Biochemist: The target is YecH, an uncharacterized Escherichia coli protein: MDSIHGHEVLNMMIESGEQYTHASLEAAIKARFGEQARFHTCSAEGMTAGELVAFLAAKGKFIPSKDGFSTDQSKICRH

The starting binder is a nanobody, numbered sequentially rather than by an antibody scheme: EVQLVESGGGVVQPGGSLRLSCAASGFTISDYNMYWYRQAAGIERELIASILTNGSTMYVKSVKGRFTISRDNSENTMYLQMNSLRAEDTGLYYCATISERGGGVPSPMHWGQGTLVTVSS

Structure prediction before any mutation:
């Protein structure tokens, strides 16, 4: 199974329009891409869904609100 | 009050090793995802490694195989073992956490003051 770029997850979040927690985002990622999917970005590879969520949070890719977090197009880089 | 204090930086020759420490207070480090960042002059802070609440570790490509993140929960301290250091590893090293428990709503990052690592001959 090919590795999935983290931008695909950011796009999924934008398309859904939902507010997420780490847990609900991880569940949504697994439902969309598979329980055993692996993820990469320009700088890191071989991540599980949970590791990717933590990585994206640490990279400042999420926009917090009182009910959770989302993202937008400004957080997507071309890498 | 959440506080993070980095230490262990210094001047080292290429190929050398350093071990950085991040002493935490005001929270239990095993309850939160913890991160190491570095910042070279003129460049934005860069995430380099993380350790999750479940113990999983992640490294960016530039340090994978050379750096090891770990934690000692009895000392409430996170570590970064840096081996095979290169000139491009020079920078200010920060530890950080997001003020939220592992599956919660994110809060702003909490940062330490940084510890300087200089790799030069």
């Amino acid at each position: 199974m090919d590795s999935i770029h983290g931008h695909e997850v950011l796009n999924m979040m934008i398309e859904s329009g939902e507010q997420y927690t780490h847990a609900s985002l991880e569940a949504a990622i697994k439902a969309r891409f598979g329980e055993q999917a692996r993820f990469h970005t320009c700088s890191a590879e071989g991540m599980t869904a949970g590791e990717l969520v933590a990585f994206l949070a640490a990279k400042g890719k999420f926009i917090p609100s009182k009910d959770g977090f989302s993202t937008d197009q400004s957080k997507i880089c071309r890498h | 009050e959440v506080q993070l204090v980095e230490s262990g930086g210094g001047v080292v020759q290429p190929g050398g090793s350093l071990r950085l420490s991040c002493a935490a207070s005001g929270f239990t480090i095993s309850d939160y995802n913890m991160y190491w960042y570095r910042q070279a002059a003129g460049i934005e802070r860069e995430l380099i490694a993380s350790i999750l609440t479940n113990g999983s570790t992640m490294y960016v490509k530039s340090v994978k195989g050379r750096f090891t993140i770990s934690r000692d929960n009895s000392e409430n301290t996170m570590y970064l073992q840096m081996n095979s250091l290169r000139a491009e590893d020079t920078g200010l090293y920060y530890c950080a956490t997001i003020s939220e428990r592992g599956g919660g709503v994110p809060s702003p990052m909490h940062w330490g003051q940084g510890t300087l690592v200089t790799v030069s001959s």

How does it sit?

Structural biologist: All the structures and outcomes here are computed predictions about the interface, not measurements. The nanobody lies against the target helix spanning E51 to K59. Its Y35 and Y37 hydrogen-bond to the backbone of target A54 and A58, with binder L47, L52 and M58 nestled alongside. Framework K61 grips the backbone of target C42 and S43, while CDR3 reaches target H22, A57, G68 and F69.

Biochemist: Does the N33Y/M58F/V105I/P108G mutant attach better?

Structural biologist: No, it is predicted to attach far less well. No reliable pose emerges, so contacts cannot single out a culprit. The starting sequence remains the working design.

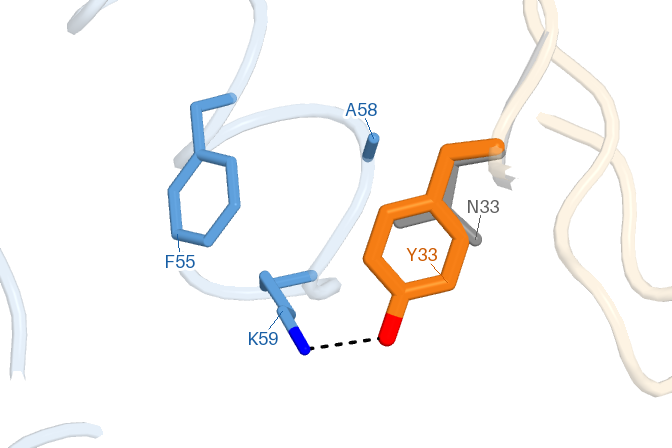
N33Y near target F55, A58 and K59, with the old binder overlaid on the new pose (old side chain gray, new orange, target blue). The close-ups each come from a single predicted structure, whose polar contacts are dashed; the description keeps to bonds found in a majority of the models.

Biochemist: Is M58V/G104I/P106Q an upgrade or a downgrade?

Structural biologist: A large predicted upgrade, and the new working design. In CDR2, V58 keeps methionine's contacts with target M47 and F55 and adds E51. Nearby, binder S56 gains a hydrogen bond to target E51, and binder V60 reaches target F55, so a shorter side chain may allow closer seating. In CDR3, I104 rests on target T21 and D67, where glycine hardly engaged, while Q106 gives up proline's contact with target F69. The credit belongs to the set.

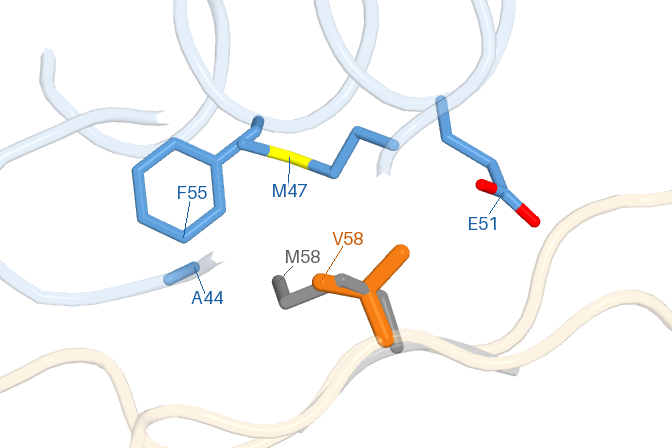
M58V beside target M47, E51 and F55.

Biochemist: Say we introduce V58P. Gain, loss, or no real change?

Structural biologist: A large predicted loss. Proline still meets target E51 but leaves M47 and F55, and binder V60 also loses target F55. Covering that hydrophobic patch seems important, and proline may distort the supporting backbone.

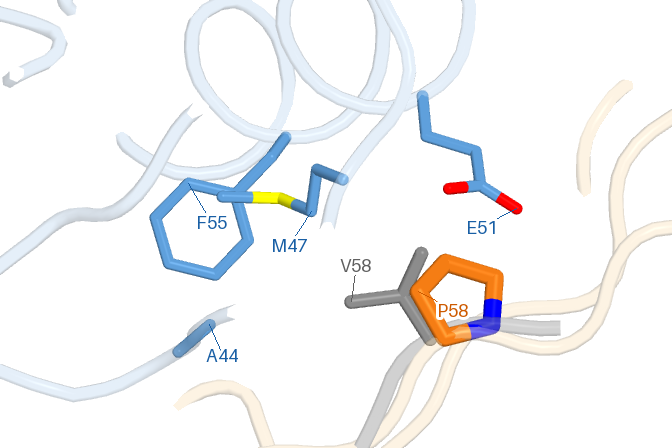
V58P beside target M47, E51 and F55.

Biochemist: Does binding go down with N33W/I98L/V105I/P108I?

Structural biologist: No, predicted binding goes up instead, and all four are carried forward. In CDR1, asparagine only grazed target A54, whereas W33 covers H22, V53 and A54. Binder I105 trades valine's contact with target P64 for H22, A57, F62 and F69. Binder L98 still meets target A57, and position 108 still lacks a partner. Larger hydrophobic groups plausibly suit this largely nonpolar surface, though this mutant isolates none of them.

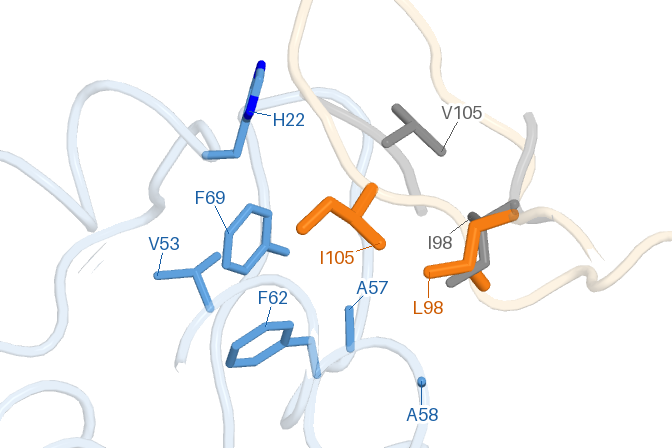
V105I and I98L near target H22, A57, F62 and F69, with the old binder overlaid on the new pose.

Biochemist: Does L98N/E100I/Q106L/S107A make it attach better?

Structural biologist: No, it is predicted to attach less well. Polar N98 scarcely reaches target A57, I100 loses glutamate's hydrogen bond to target H22, and L106 takes over from residue 107 against target P64. Binder G103 also loses a backbone hydrogen bond with target H22, and binder I105 leaves target A57 and F62, suggesting a loosened CDR3.

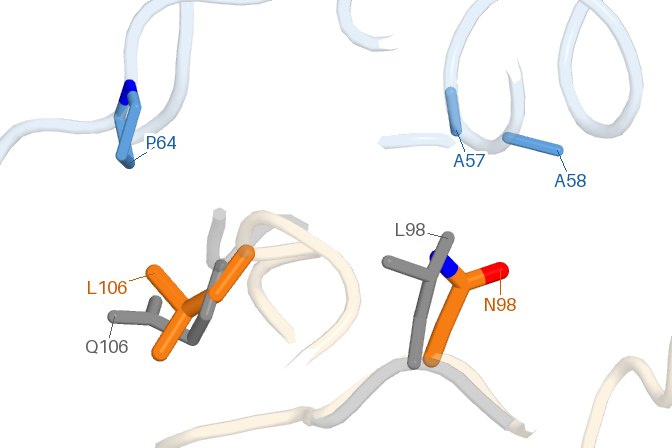
L98N and Q106L with target A57, A58 and P64.

Biochemist: And E100I alone, upgrade or downgrade?

Structural biologist: A predicted upgrade, which joins the working design. The contacts don't explain it: the hydrogen bond to target H22 gives way to a glancing touch, and binder W33 loses target V53. It does suggest that the previous mutant suffered from its other substitutions, or from the combination.

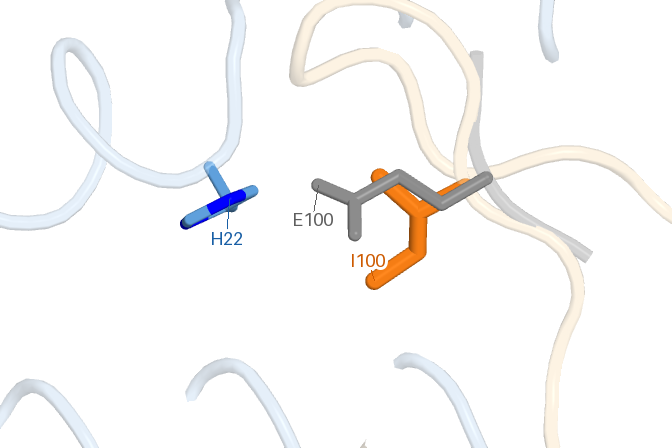
E100I beside target H22.

Biochemist: Suppose we add G102D. Gain, loss, or no real change?

Structural biologist: A slight predicted gain, also kept. Aspartate, like glycine, merely brushes target T21. Binder M109 now meets target A58, so any benefit may be indirect.

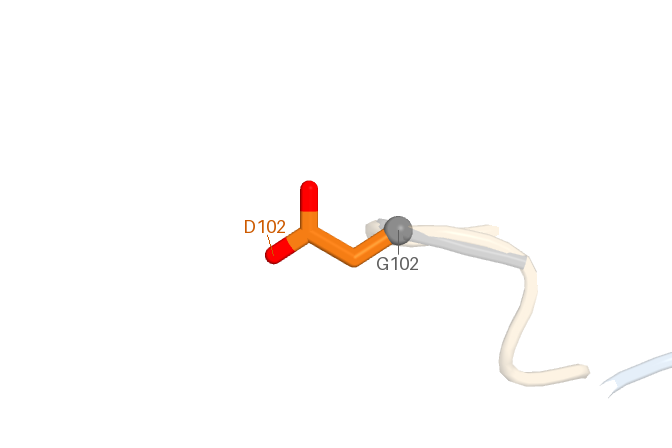
G102D, with no target residue close enough to draw.

Biochemist: Does binding drop after S56H/V58I/I104D?

Structural biologist: Yes, predicted binding drops sharply. H56 preserves the hydrogen bond to target E51, and I58 keeps valine's partners, but D104 abandons target G68, where isoleucine had come to rest. Binder K61 loses its salt bridge to target E45, and binder Y35 its packing against target A54. A charge at 104 may be unwelcome, though extra bulk in CDR2 could also contribute.

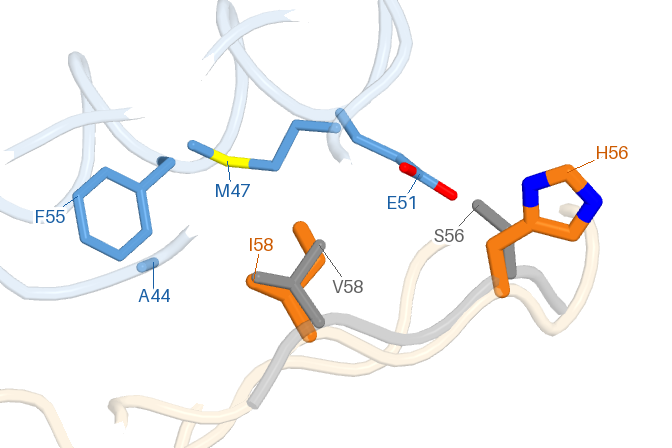
V58I and S56H with target M47, E51 and F55.

Biochemist: Does L98E attach better than the working design?

Structural biologist: No, far less well in the prediction. Glutamate still lies against target A57, whose methyl group cannot compensate a charge, so the likely cost is shedding water from the carboxylate. Binder S56 also loses its hydrogen bond to target E51, and binder K61 its salt bridge.

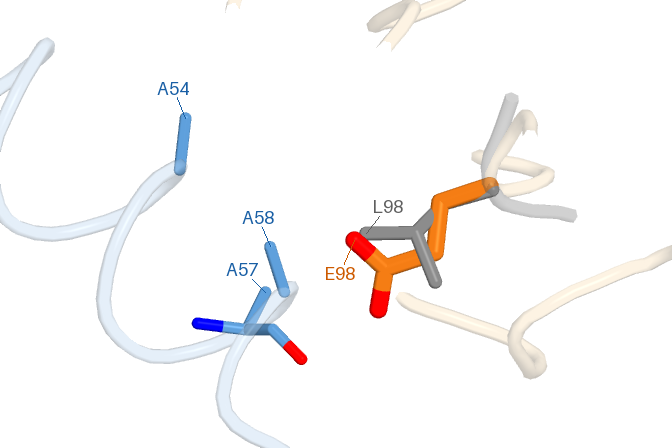
L98E beside target A54, A57 and A58.

Biochemist: Is I29L/N54S/S107P/M109N an upgrade or a downgrade?

Structural biologist: Neither; a predicted sideways move, so the working design stands. Binder positions 29 and 54 have no stable partner either way. P107 eases off target P64 and N109 leaves target A58, while binder I104 picks up P64. These contacts appear exchangeable.

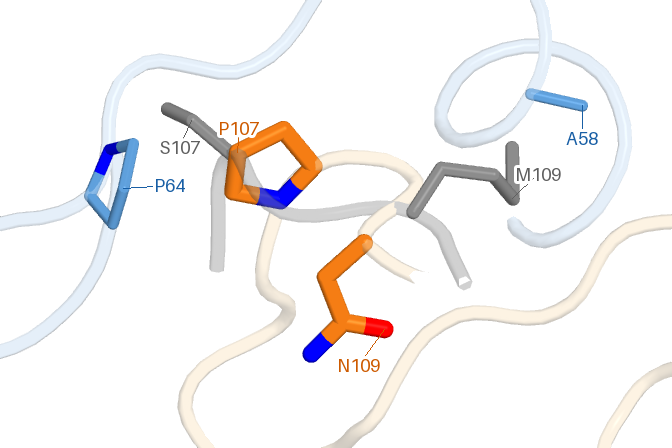
S107P and M109N with target A58 and P64.

Biochemist: Say we make G103H. Gain, loss, or no real change?

Structural biologist: A predicted loss. Glycine's backbone hydrogen-bonds to that of target H22, whereas histidine only skims target K66 and D67. Binder I104 slips off target G68, and binder I105 off target H22 and A57. Glycine probably permits a loop shape that histidine disfavors.

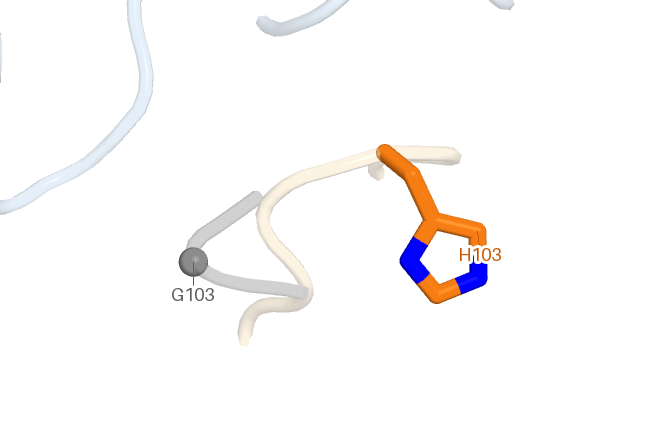
G103H, with the old binder overlaid on the new pose and no target residue close enough to draw.

Biochemist: Does W33V bring binding down?

Structural biologist: Yes, computed binding falls a long way. Tryptophan spans target H22 and A54, but valine reaches only A54, and binder I105 loses H22 too. The broad ring seems to bridge the two and support CDR3.

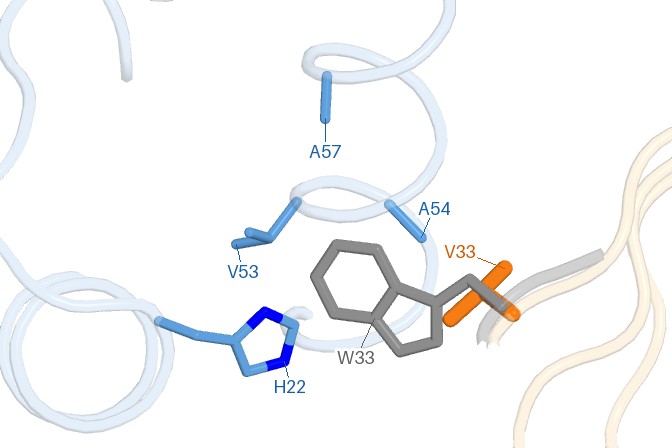
W33V with target H22, V53, A54 and A57.

Biochemist: Does Y32R/Q106G/S107A/I108P improve attachment?

Structural biologist: No, it is predicted to attach about as before, and is not kept. Binder positions 32 and 108 remain without steady partners, 106 stays marginal, and A107 draws back from target P64 as binder I104 reaches it. These side chains apparently carry little load.

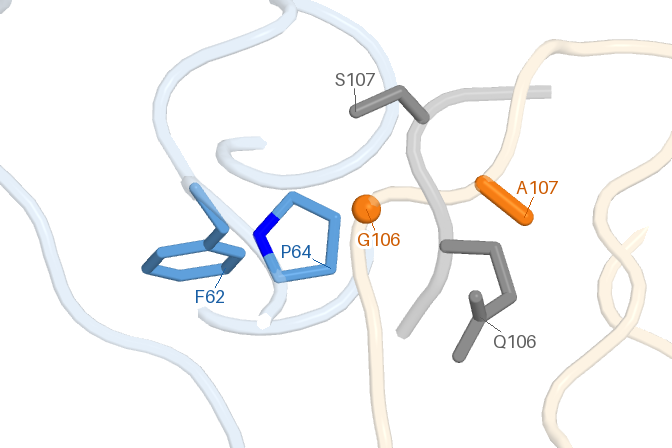
Q106G and S107A near target F62 and P64.

Biochemist: Upgrade or downgrade for Y35V/T57Y/V58M/D102S?

Structural biologist: A large predicted downgrade, with no dependable pose. Valine cannot supply Y35's hydrogen bond to the target A54 backbone, and M58 reverses an earlier substitution. Both are suspects, since binder T57 and D102 hardly touched the target, but neither is isolated.

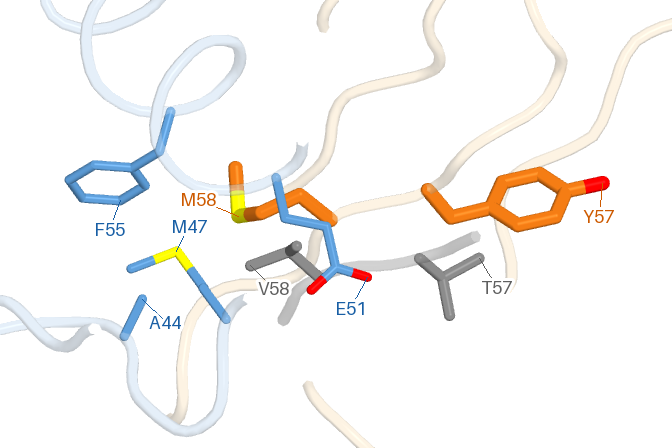
V58M and T57Y with target M47, E51 and F55.

Biochemist: Suppose we introduce S99E/R101I/S107A/M109N. Gain, loss, or no real change?

Structural biologist: No real change is predicted, and the working design stays. Binder positions 99 and 101 remain unengaged, while binder I104 and I108 take over target P64 and A58 from residues 107 and 109. A new salt bridge from binder E44 to target R78 may offset the one binder K61 loses.

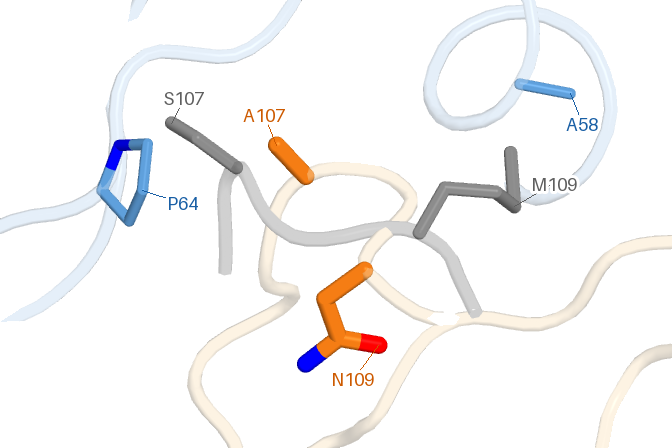
S107A and M109N with target A58 and P64.

Biochemist: Which design comes out best?

Structural biologist: The one carrying N33W/M58V/I98L/E100I/G102D/G104I/V105I/P106Q/P108I. Its interface is confidently modelled, and it is predicted to bind far better than the start: EVQLVESGGGVVQPGGSLRLSCAASGFTISDYWMYWYRQAAGIERELIASILTNGSTVYVKSVKGRFTISRDNSENTMYLQMNSLRAEDTGLYYCATLSIRDGIIQSIMHWGQGTLVTVSS

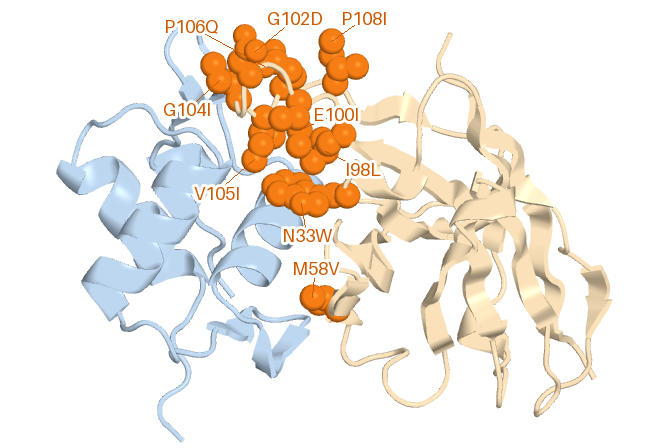
The final complex, target pale blue and binder pale orange, with side chains changed from the start as orange spheres.

Biochemist: So what does YecH want from a binder?

Structural biologist: The predictions favor hydrophobic cover held by backbone hydrogen bonds. That means a broad aromatic at binder 33 over target H22 and A54, compact valine at 58 against target M47 and F55, and an aliphatic residue at 98 on target A57. Binder I104 and I105 extend the cover, although both arrived with other substitutions, and isoleucine is favored over glutamate at 100. Binder Y35, Y37, K61 and G103 hold the target backbone, with only G103 varied alone. Binder positions 106 to 109 look tolerant. The predictions argue against proline at 58, a negative charge at 98, a small side chain at 33, and bulk at 103.